User: How can a small protein grip a site that combines a strand's polar backbone with greasy helical surfaces? The target is a bacterial enoyl-ACP reductase-like protein.

Target sequence: MTVSGGGAIVNVSSAAATLGSPGEYVHYAAAKGAVDTMTVGLSKEVGPAGIRVNAVAPGVIRTEFHADPERPDKLGPSTPLGRPGLPEEIAGAVAWLLSPDASYATGTVMRVAGGR

Starting minibinder: SVTEETIRVGNATANIRNDGDELLVVVNIDFGEEFREISEEDMLKIAMLHYQIYRAAIEGDEERLRRALREIQRLAPHAVVTVPIRRRRRRRQ

Backbone model:
């Protein structure tokens, strides 16, 4: 019996790494792929209960407390948008996926990465 | 009855609120620069722990959630993990 009430799950895969060389980060990409695949699989399992399951894949995000403050400034200009993203730009995507406006979105991985 | 609970294991925090209209869950794991120091095997283990968090949240299984957060903290002690969970408010029985 499906459960009334439904819900939404959003996974934020906050990868701070920029893939500069596939050989250096292949296992990280594989692990992210596993999480993305689990997002799709879980969405199919719990969709009948009215639960949507999605992920946000952020790119380079500026935070105020980086241990390496050069990372966002070094990588951000190489994105098509020419800058790093902001935490609130990721939070907006998460909020949308949690909201009723995303009622038909499930099993998706939304890249929010300035084009990269 | 408790309307809010916090589970904290090192840098991992799950906040559970029982005042919502539906189940809402966000899972955020920020490895920072530590991702470079995590072995291939351990990164795959952390990926699988996402599923444990999702299932714990869906099922309301607090002990399963605590175990998953504890294991992520063991494998990636500097990763910042946040899991806000909002559940449907319970009507008086």
């Amino acid at each position: 019996m499906t459960v009334s009430g439904g819900g939404a799950i959003v996974n934020v895969s906050s990868a701070a790494a920029t893939l500069g060389s596939p050989g250096e980060y292949v296992h990280y990409a594989a692990a992210k792929g596993a999480v993305d695949t689990m997002t799709v699989g879980l969405s199919k399992e719990v969709g009948p209960a009215g639960i949507r399951v999605n992920a946000v894949a952020p790119g380079v995000i500026r935070t105020e407390f980086h241990a390496d403050p050069e990372r966002p400034d070094k990588l951000g200009p190489s994105t098509p948008l020419g800058r790093p993203g902001l935490p609130e730009e990721i939070a907006g995507a998460v909020a949308w996926l949690l909201s009723p406006d995303a009622s038909y979105a499930t099993g998706t991985v939304m890249r929010v990465a300035g084009g990269r | 009855s408790v309307t809010e609970e916090t589970i904290r294991v090192g840098n991992a925090t799950a906040n559970i609120r029982n005042d919502g209209d539906e189940l809402l869950v966000v899972v955020n794991i920020d490895f920072g620069e530590e991702f470079r120091e995590i072995s291939e095997e351990d990164m795959l283990k952390i990926a699988m722990l996402h599923y444990q968090i999702y299932r714990a949240a869906i099922e309301g299984d607090e002990e399963r959630l605590r175990r998953a957060l504890r294991e992520i903290q063991r494998l990636a002690p500097h990763a910042v993990v946040t899991v806000p969970i909002r559940r449907r408010r319970r009507r008086r029985q």

Model: It has to satisfy backbone hydrogen bonds while covering nonpolar side chains. In the starting model, the binder's third strand pairs with the target strand around A8 to V12, its first helix meets target Y25 and Y28, and its second lies along target A31 to E45. All structures here, and all verdicts on whether binding rises, falls or holds, are computed rather than measured.

User: The first trial is L24→M/F35→V/L44→M/A47→M. What happens?

Model: Binder L24 starts against target A8, F35 against Y25 and Y28, and both L44 and A47 against A31. The set is predicted to be damaging. Binder M47 reaches target A34, but M44 has no steady partner and M24 only grazes the surface. Looser packing may be responsible.

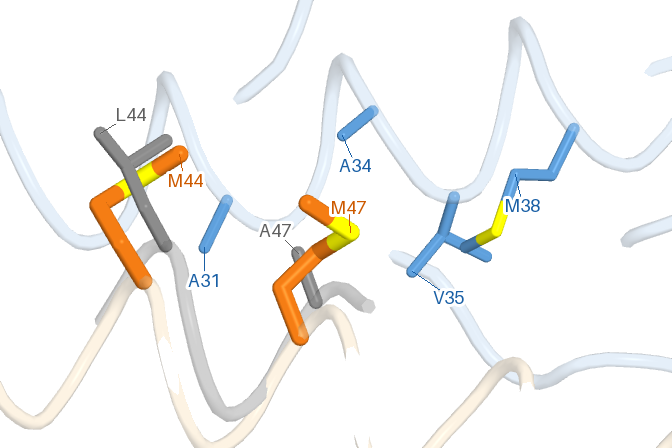
A47→M/L44→M near target A31, A34, V35 and M38, with old side chains gray, new ones orange and target residues blue. The close-ups each come from a single predicted structure, whose polar contacts are dashed; a bond that most other predictions lack is treated as absent in the text.

User: What about E22→I/L23→K/N28→H/R55→Q?

Model: Binder E22 rests on target G7, L23 makes backbone bonds to G6 and A8, N28 contacts V12 and S14, and R55 forms a salt bridge with E45. This is predicted to be severely deleterious. No reliable pose emerges, so contacts cannot explain it.

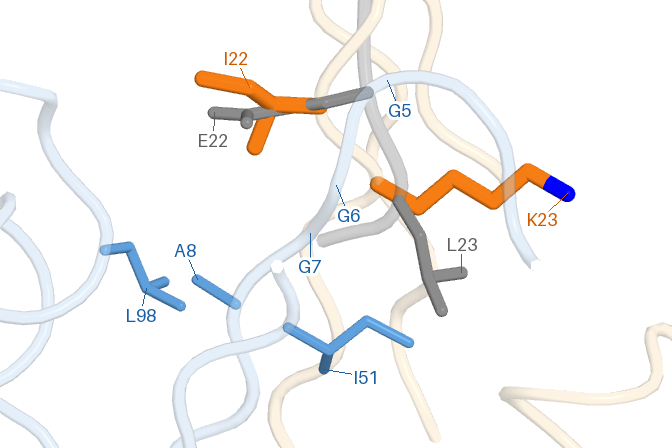
L23→K/E22→I near target G5 to A8, I51 and L98.

User: And D21→P/F31→G/E33→K/A47→H?

Model: Only A47 is firmly engaged, on target A31; the others touch lightly at most. The combination is expected to hurt badly, and the binder cannot be placed with confidence. Histidine may crowd the helix contact, or proline and glycine may disturb the loops.

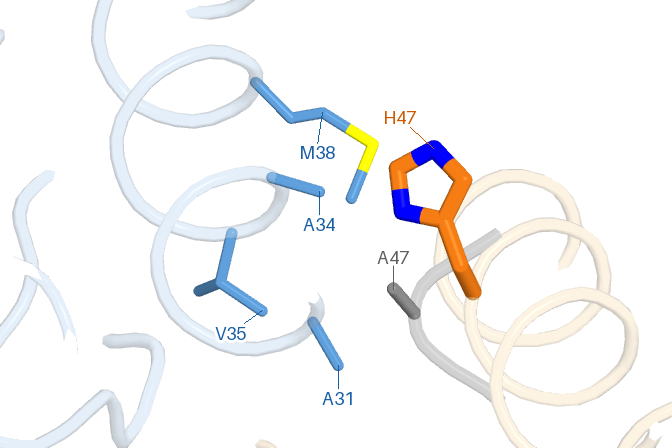
A47→H near target A31, A34, V35 and M38.

User: How does N28→D/F35→I/I38→T/L44→W fare?

Model: Binder N28 contacts target V12 and S14, F35 meets Y25 and Y28, I38 brushes H27, and L44 covers A31. The trial is predicted to be advantageous and becomes the running best. Binder W44 now lies on target A34, I35 keeps both tyrosines, and F31 gains Y28, although the salt bridge to target E45 goes. Better nonpolar packing is plausible, but no single mutation can take the credit.

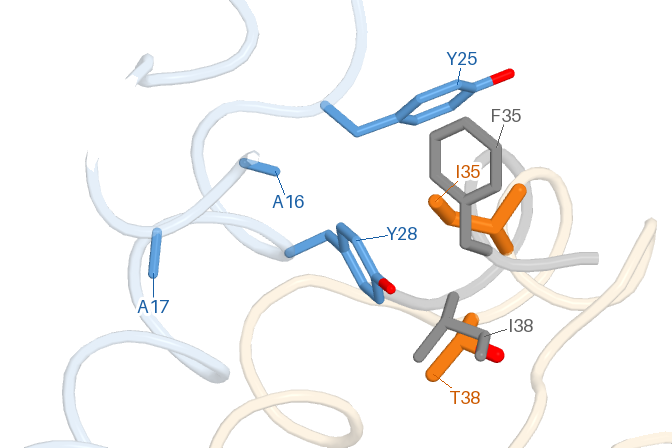
F35→I/I38→T near target A16, A17, Y25 and Y28.

User: From there, what does E22→I/I29→L/F31→A/R91→S do?

Model: Binder E22 skims target G5 to G7, I29 grazes K32, F31 rests on Y28, and R91 has no steady partner. The result is far inferior by the score. The binder shifts, bringing L29 onto target P87 and I90 and breaking backbone bonds to G6 and A8. Disrupted strand pairing probably contributes.

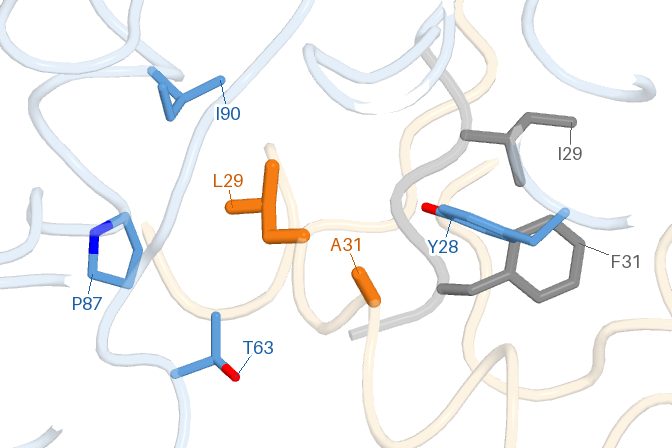
I29→L/F31→A near target Y28, T63, P87 and I90, with the old binder laid onto the new pose.

User: And E22→D/L24→F/I29→A/R55→L?

Model: All four touch lightly: binder E22 at target G5 to G7, L24 at A8 and L98, I29 at K32, and R55 at L42 and V46. This is predicted to be very harmful. Binder F24 gains a firmer hold on target L98, but the pose moves and A29 loses contact. Perhaps I29 helps position the strand.

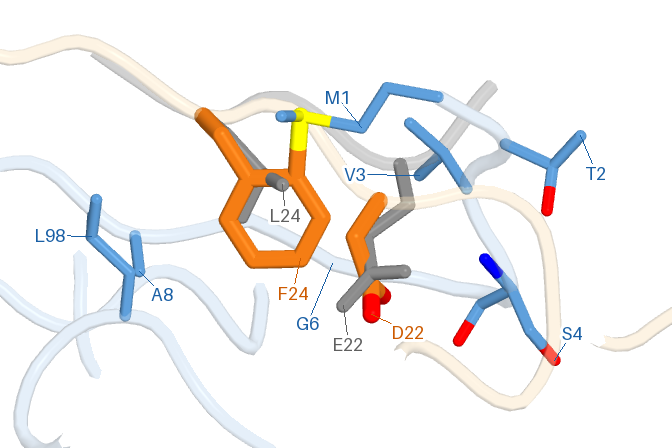
E22→D/L24→F near target M1 to S4, G6, A8 and L98.

User: What of D21→E/R36→Q/E40→I/Y51→H?

Model: Binder R36 lies on target Y25 and E40 on H27, while D21 skims S4 to G6 and Y51 skims M38 and E45. These mutations are expected to hurt. Binder Q36 adds a hydrogen bond to target Y25 and I58 leaves L42, modest changes that offer no clear cause.

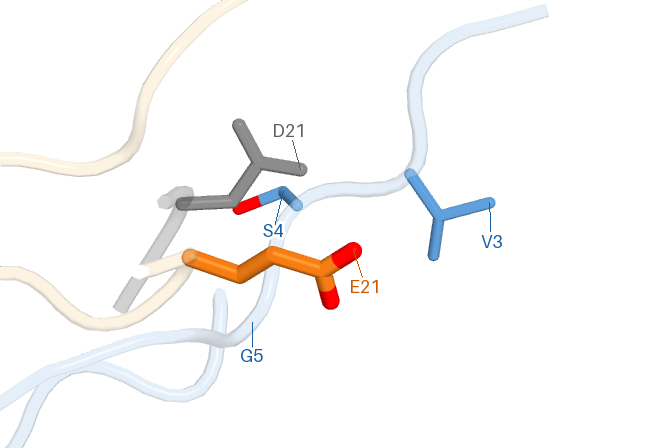
D21→E near target V3, S4 and G5.

User: Next is L23→A/L24→M/I29→A/I35→V.

Model: Binder L23 pairs with target G6 and A8, I35 meets Y25 and Y28, and L24 and I29 touch lightly. The set is predicted to be strongly damaging. The pose shifts, losing the bond to target G6 and binder F31's contact with Y28. Shrinking three nonpolar side chains may remove support for the strand and neighboring loop.

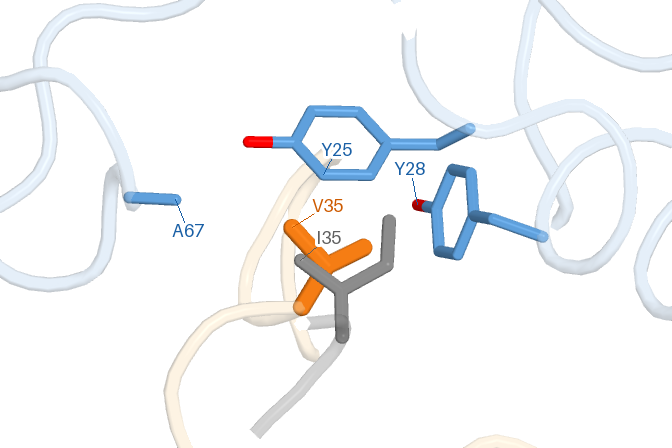
I35→V near target Y25, Y28 and A67.

User: How about E40→D/A47→R?

Model: Binder E40 sits against target H27, and A47 against A31. The pair is inferior by the score. Binder D40 loses contact, R47 meets target A34, and F31 and I35 lose their packing on the target tyrosines. Arginine may wedge the helices apart, outweighing new polar contacts elsewhere.

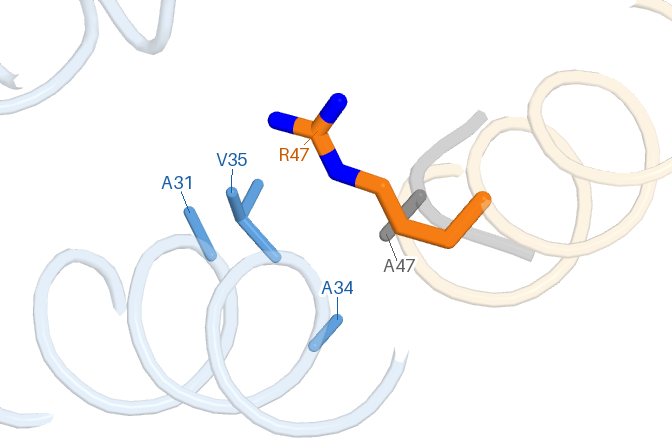
A47→R near target A31, A34 and V35.

User: And D21→L/S39→H?

Model: Binder D21 only brushes target S4 to G6, and S39 brushes H27. The change is predicted to be highly deleterious. The binder moves, separating I35 from target Y25 and Y54 from M38. Aspartate and serine often stabilize turns and helix starts, so the cost may lie in the binder's own shape.

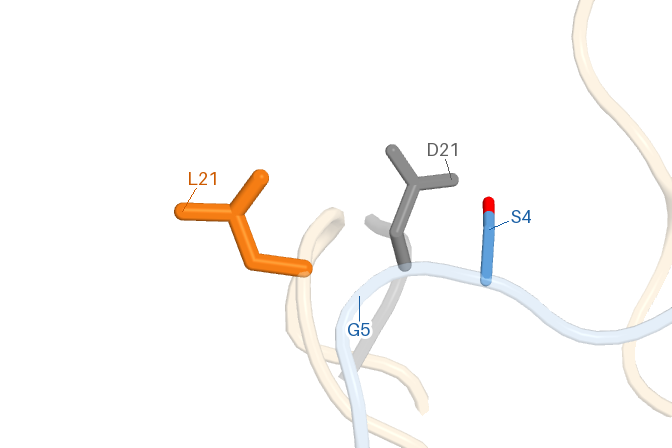
D21→L near target S4 and G5.

User: What follows from L24→N/V25→I/I35→V/S39→A?

Model: Binder V25 bonds to the backbone of target A8 and V10 and touches I9, I35 meets Y25 and Y28, and L24 and S39 make glancing contacts. This trial is expected to hurt considerably. Binder I25 and V35 keep the same partners, so the contacts leave so large a drop unexplained.

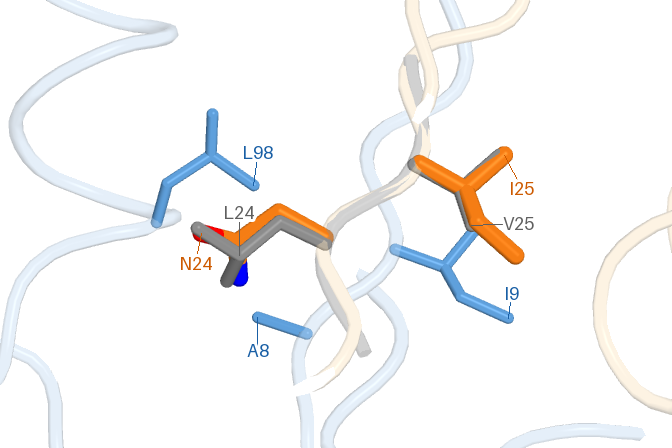
V25→I/L24→N near target A8, I9 and L98.

User: What about F31→Y/Y54→A?

Model: Binder F31 rests on target Y28, while Y54 hydrogen-bonds to N11 and covers M38 and L42. The pair is predicted to be beneficial and is carried into the running best. Binder Y31 keeps target Y28, A54 hardly reaches the surface, and H50 takes over the N11 bond and M38 contact. Removing the large ring may let histidine settle in, though neither mutation is tested alone.

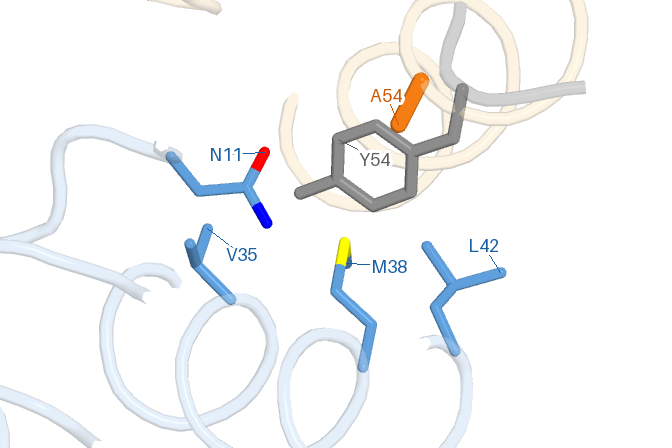
Y54→A near target N11, V35, M38 and L42.

User: Then E22→D/D28→N/R36→E/A54→L?

Model: Binder E22 lies on target G7 and D28 on V12, while R36 grazes Y25 and A54 grazes N11 and L42. The set is predicted to be neutral, so the running best stands. Binder L54 packs against target N11, M38 and L42, and E36 bonds to Y25. Refilling the space at position 54 apparently adds little.

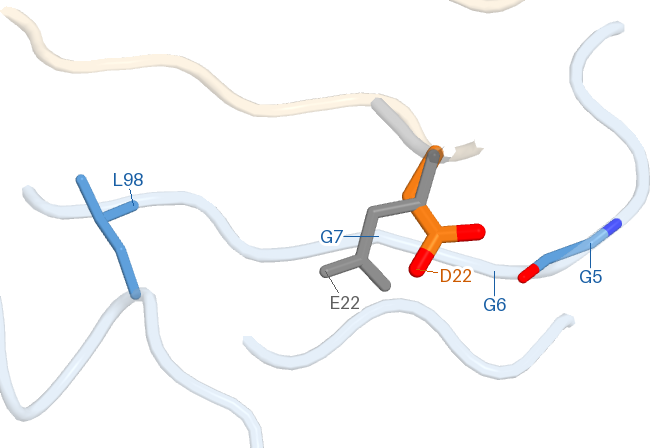
E22→D near target G5, G6, G7 and L98.

User: And L23→G/A47→L?

Model: Binder L23 pairs with target G6 and A8, and A47 faces A31. The pair is predicted to be very harmful, with no dependable pose. Glycine could loosen the strand and leucine could crowd the helix, but both ideas are conjecture.

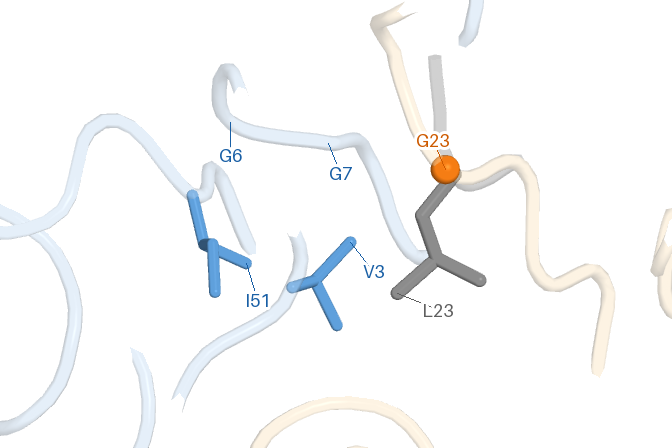
L23→G near target V3, G6, G7 and I51.

User: How does E22→M/I35→L compare?

Model: Binder E22 contacts target G7, and I35 contacts Y25 and Y28. The mutations are predicted to be tolerated, with no gain, and are not kept. Both replacements retain those partners, suggesting that leucine covers the tyrosines about as well as isoleucine.

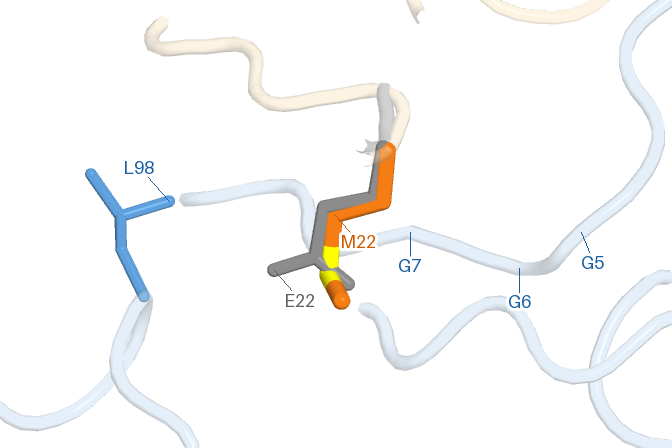
E22→M near target G5, G6, G7 and L98.

User: What of D21→N/L23→Y/I35→V/R55→T?

Model: Binder D21 has no steady partner, L23 pairs with target G6 and A8, I35 meets both tyrosines, and R55 again bridges to E45. This is inferior by the score. Binder Y23 reaches target V3 but loses the G6 bond, and T55 trades the salt bridge for contact with L42. Either loss could matter, as could the smaller valine.

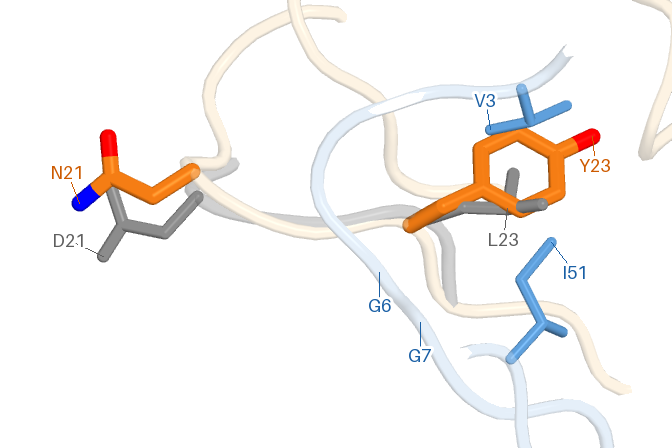
L23→Y/D21→N near target V3, G6, G7 and I51.

User: And E22→R/L24→M/R36→S/A47→S?

Model: Binder E22, L24 and A47 rest on target G7, A8 and A31 respectively, and R36 brushes Y25. The set is predicted to be harmless, leaving the running best unchanged. Binder R22 moves to target P100 and M24 to L98, while S47 stays on A31. Serine is probably small enough to fit there.

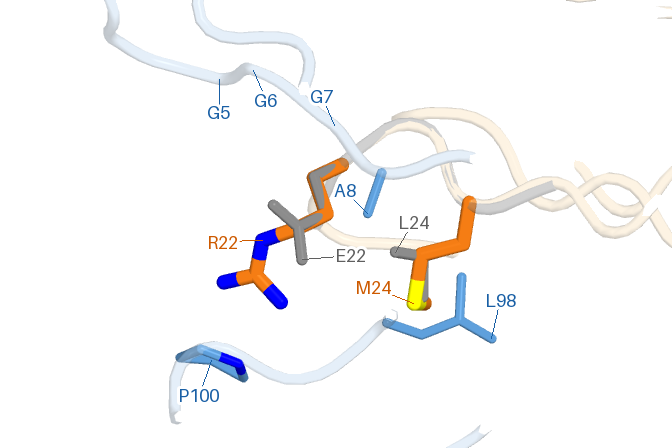
E22→R/L24→M near target G5 to A8, L98 and P100.

User: What does E22→F/E33→R do?

Model: Binder E22 sits on target G7, and E33 has no lasting contact. The pair is predicted to be neutral and is not adopted. Binder F22 keeps target G7 and R33 reaches A67, contacts that may be too peripheral to matter.

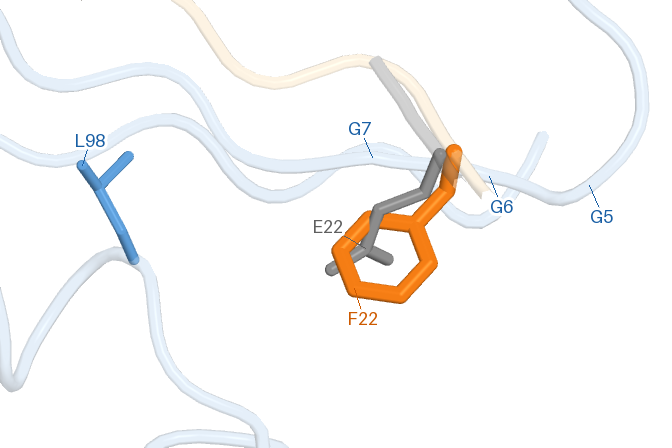
E22→F near target G5, G6, G7 and L98.

User: Which design comes out best overall?

Model: The one carrying N28→D/F31→Y/F35→I/I38→T/L44→W/Y54→A. It is superior to the start by the score, and its interface is predicted with confidence.

Final sequence: SVTEETIRVGNATANIRNDGDELLVVVDIDYGEEIRETSEEDMWKIAMLHYQIARAAIEGDEERLRRALREIQRLAPHAVVTVPIRRRRRRRQ

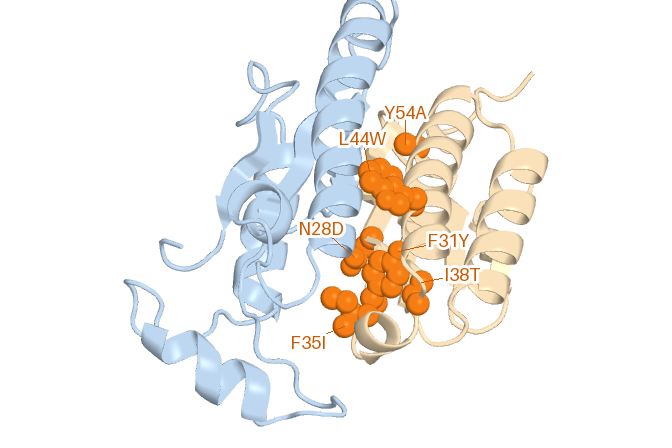
The final complex, with the target pale blue, the binder pale orange and side chains that differ from the start as orange spheres.

User: So what does this target want from a binder?

Model: The predictions favor a strand whose L23, V25 and V27 make backbone bonds along target G6 to V12, with I29 retained at its end. They favor an aromatic residue at binder position 31 against target Y28, and isoleucine or leucine at 35 against Y25 and Y28. On the binder's second helix, the preferred arrangement has W44 on target A30, a small residue at 47 facing A31, H50 bonding to N11, R55 pairing with E45, and I58 covering I9 and V46. Alanine or leucine serves at binder position 54, and 22 accepts varied chemistry.

They disfavor bulk at binder position 47, valine at 35, tiny residues at 31, and replacing D21, L23, I29 or R55. Every trial combines mutations, so these warnings are recurring patterns, with no single effect isolated.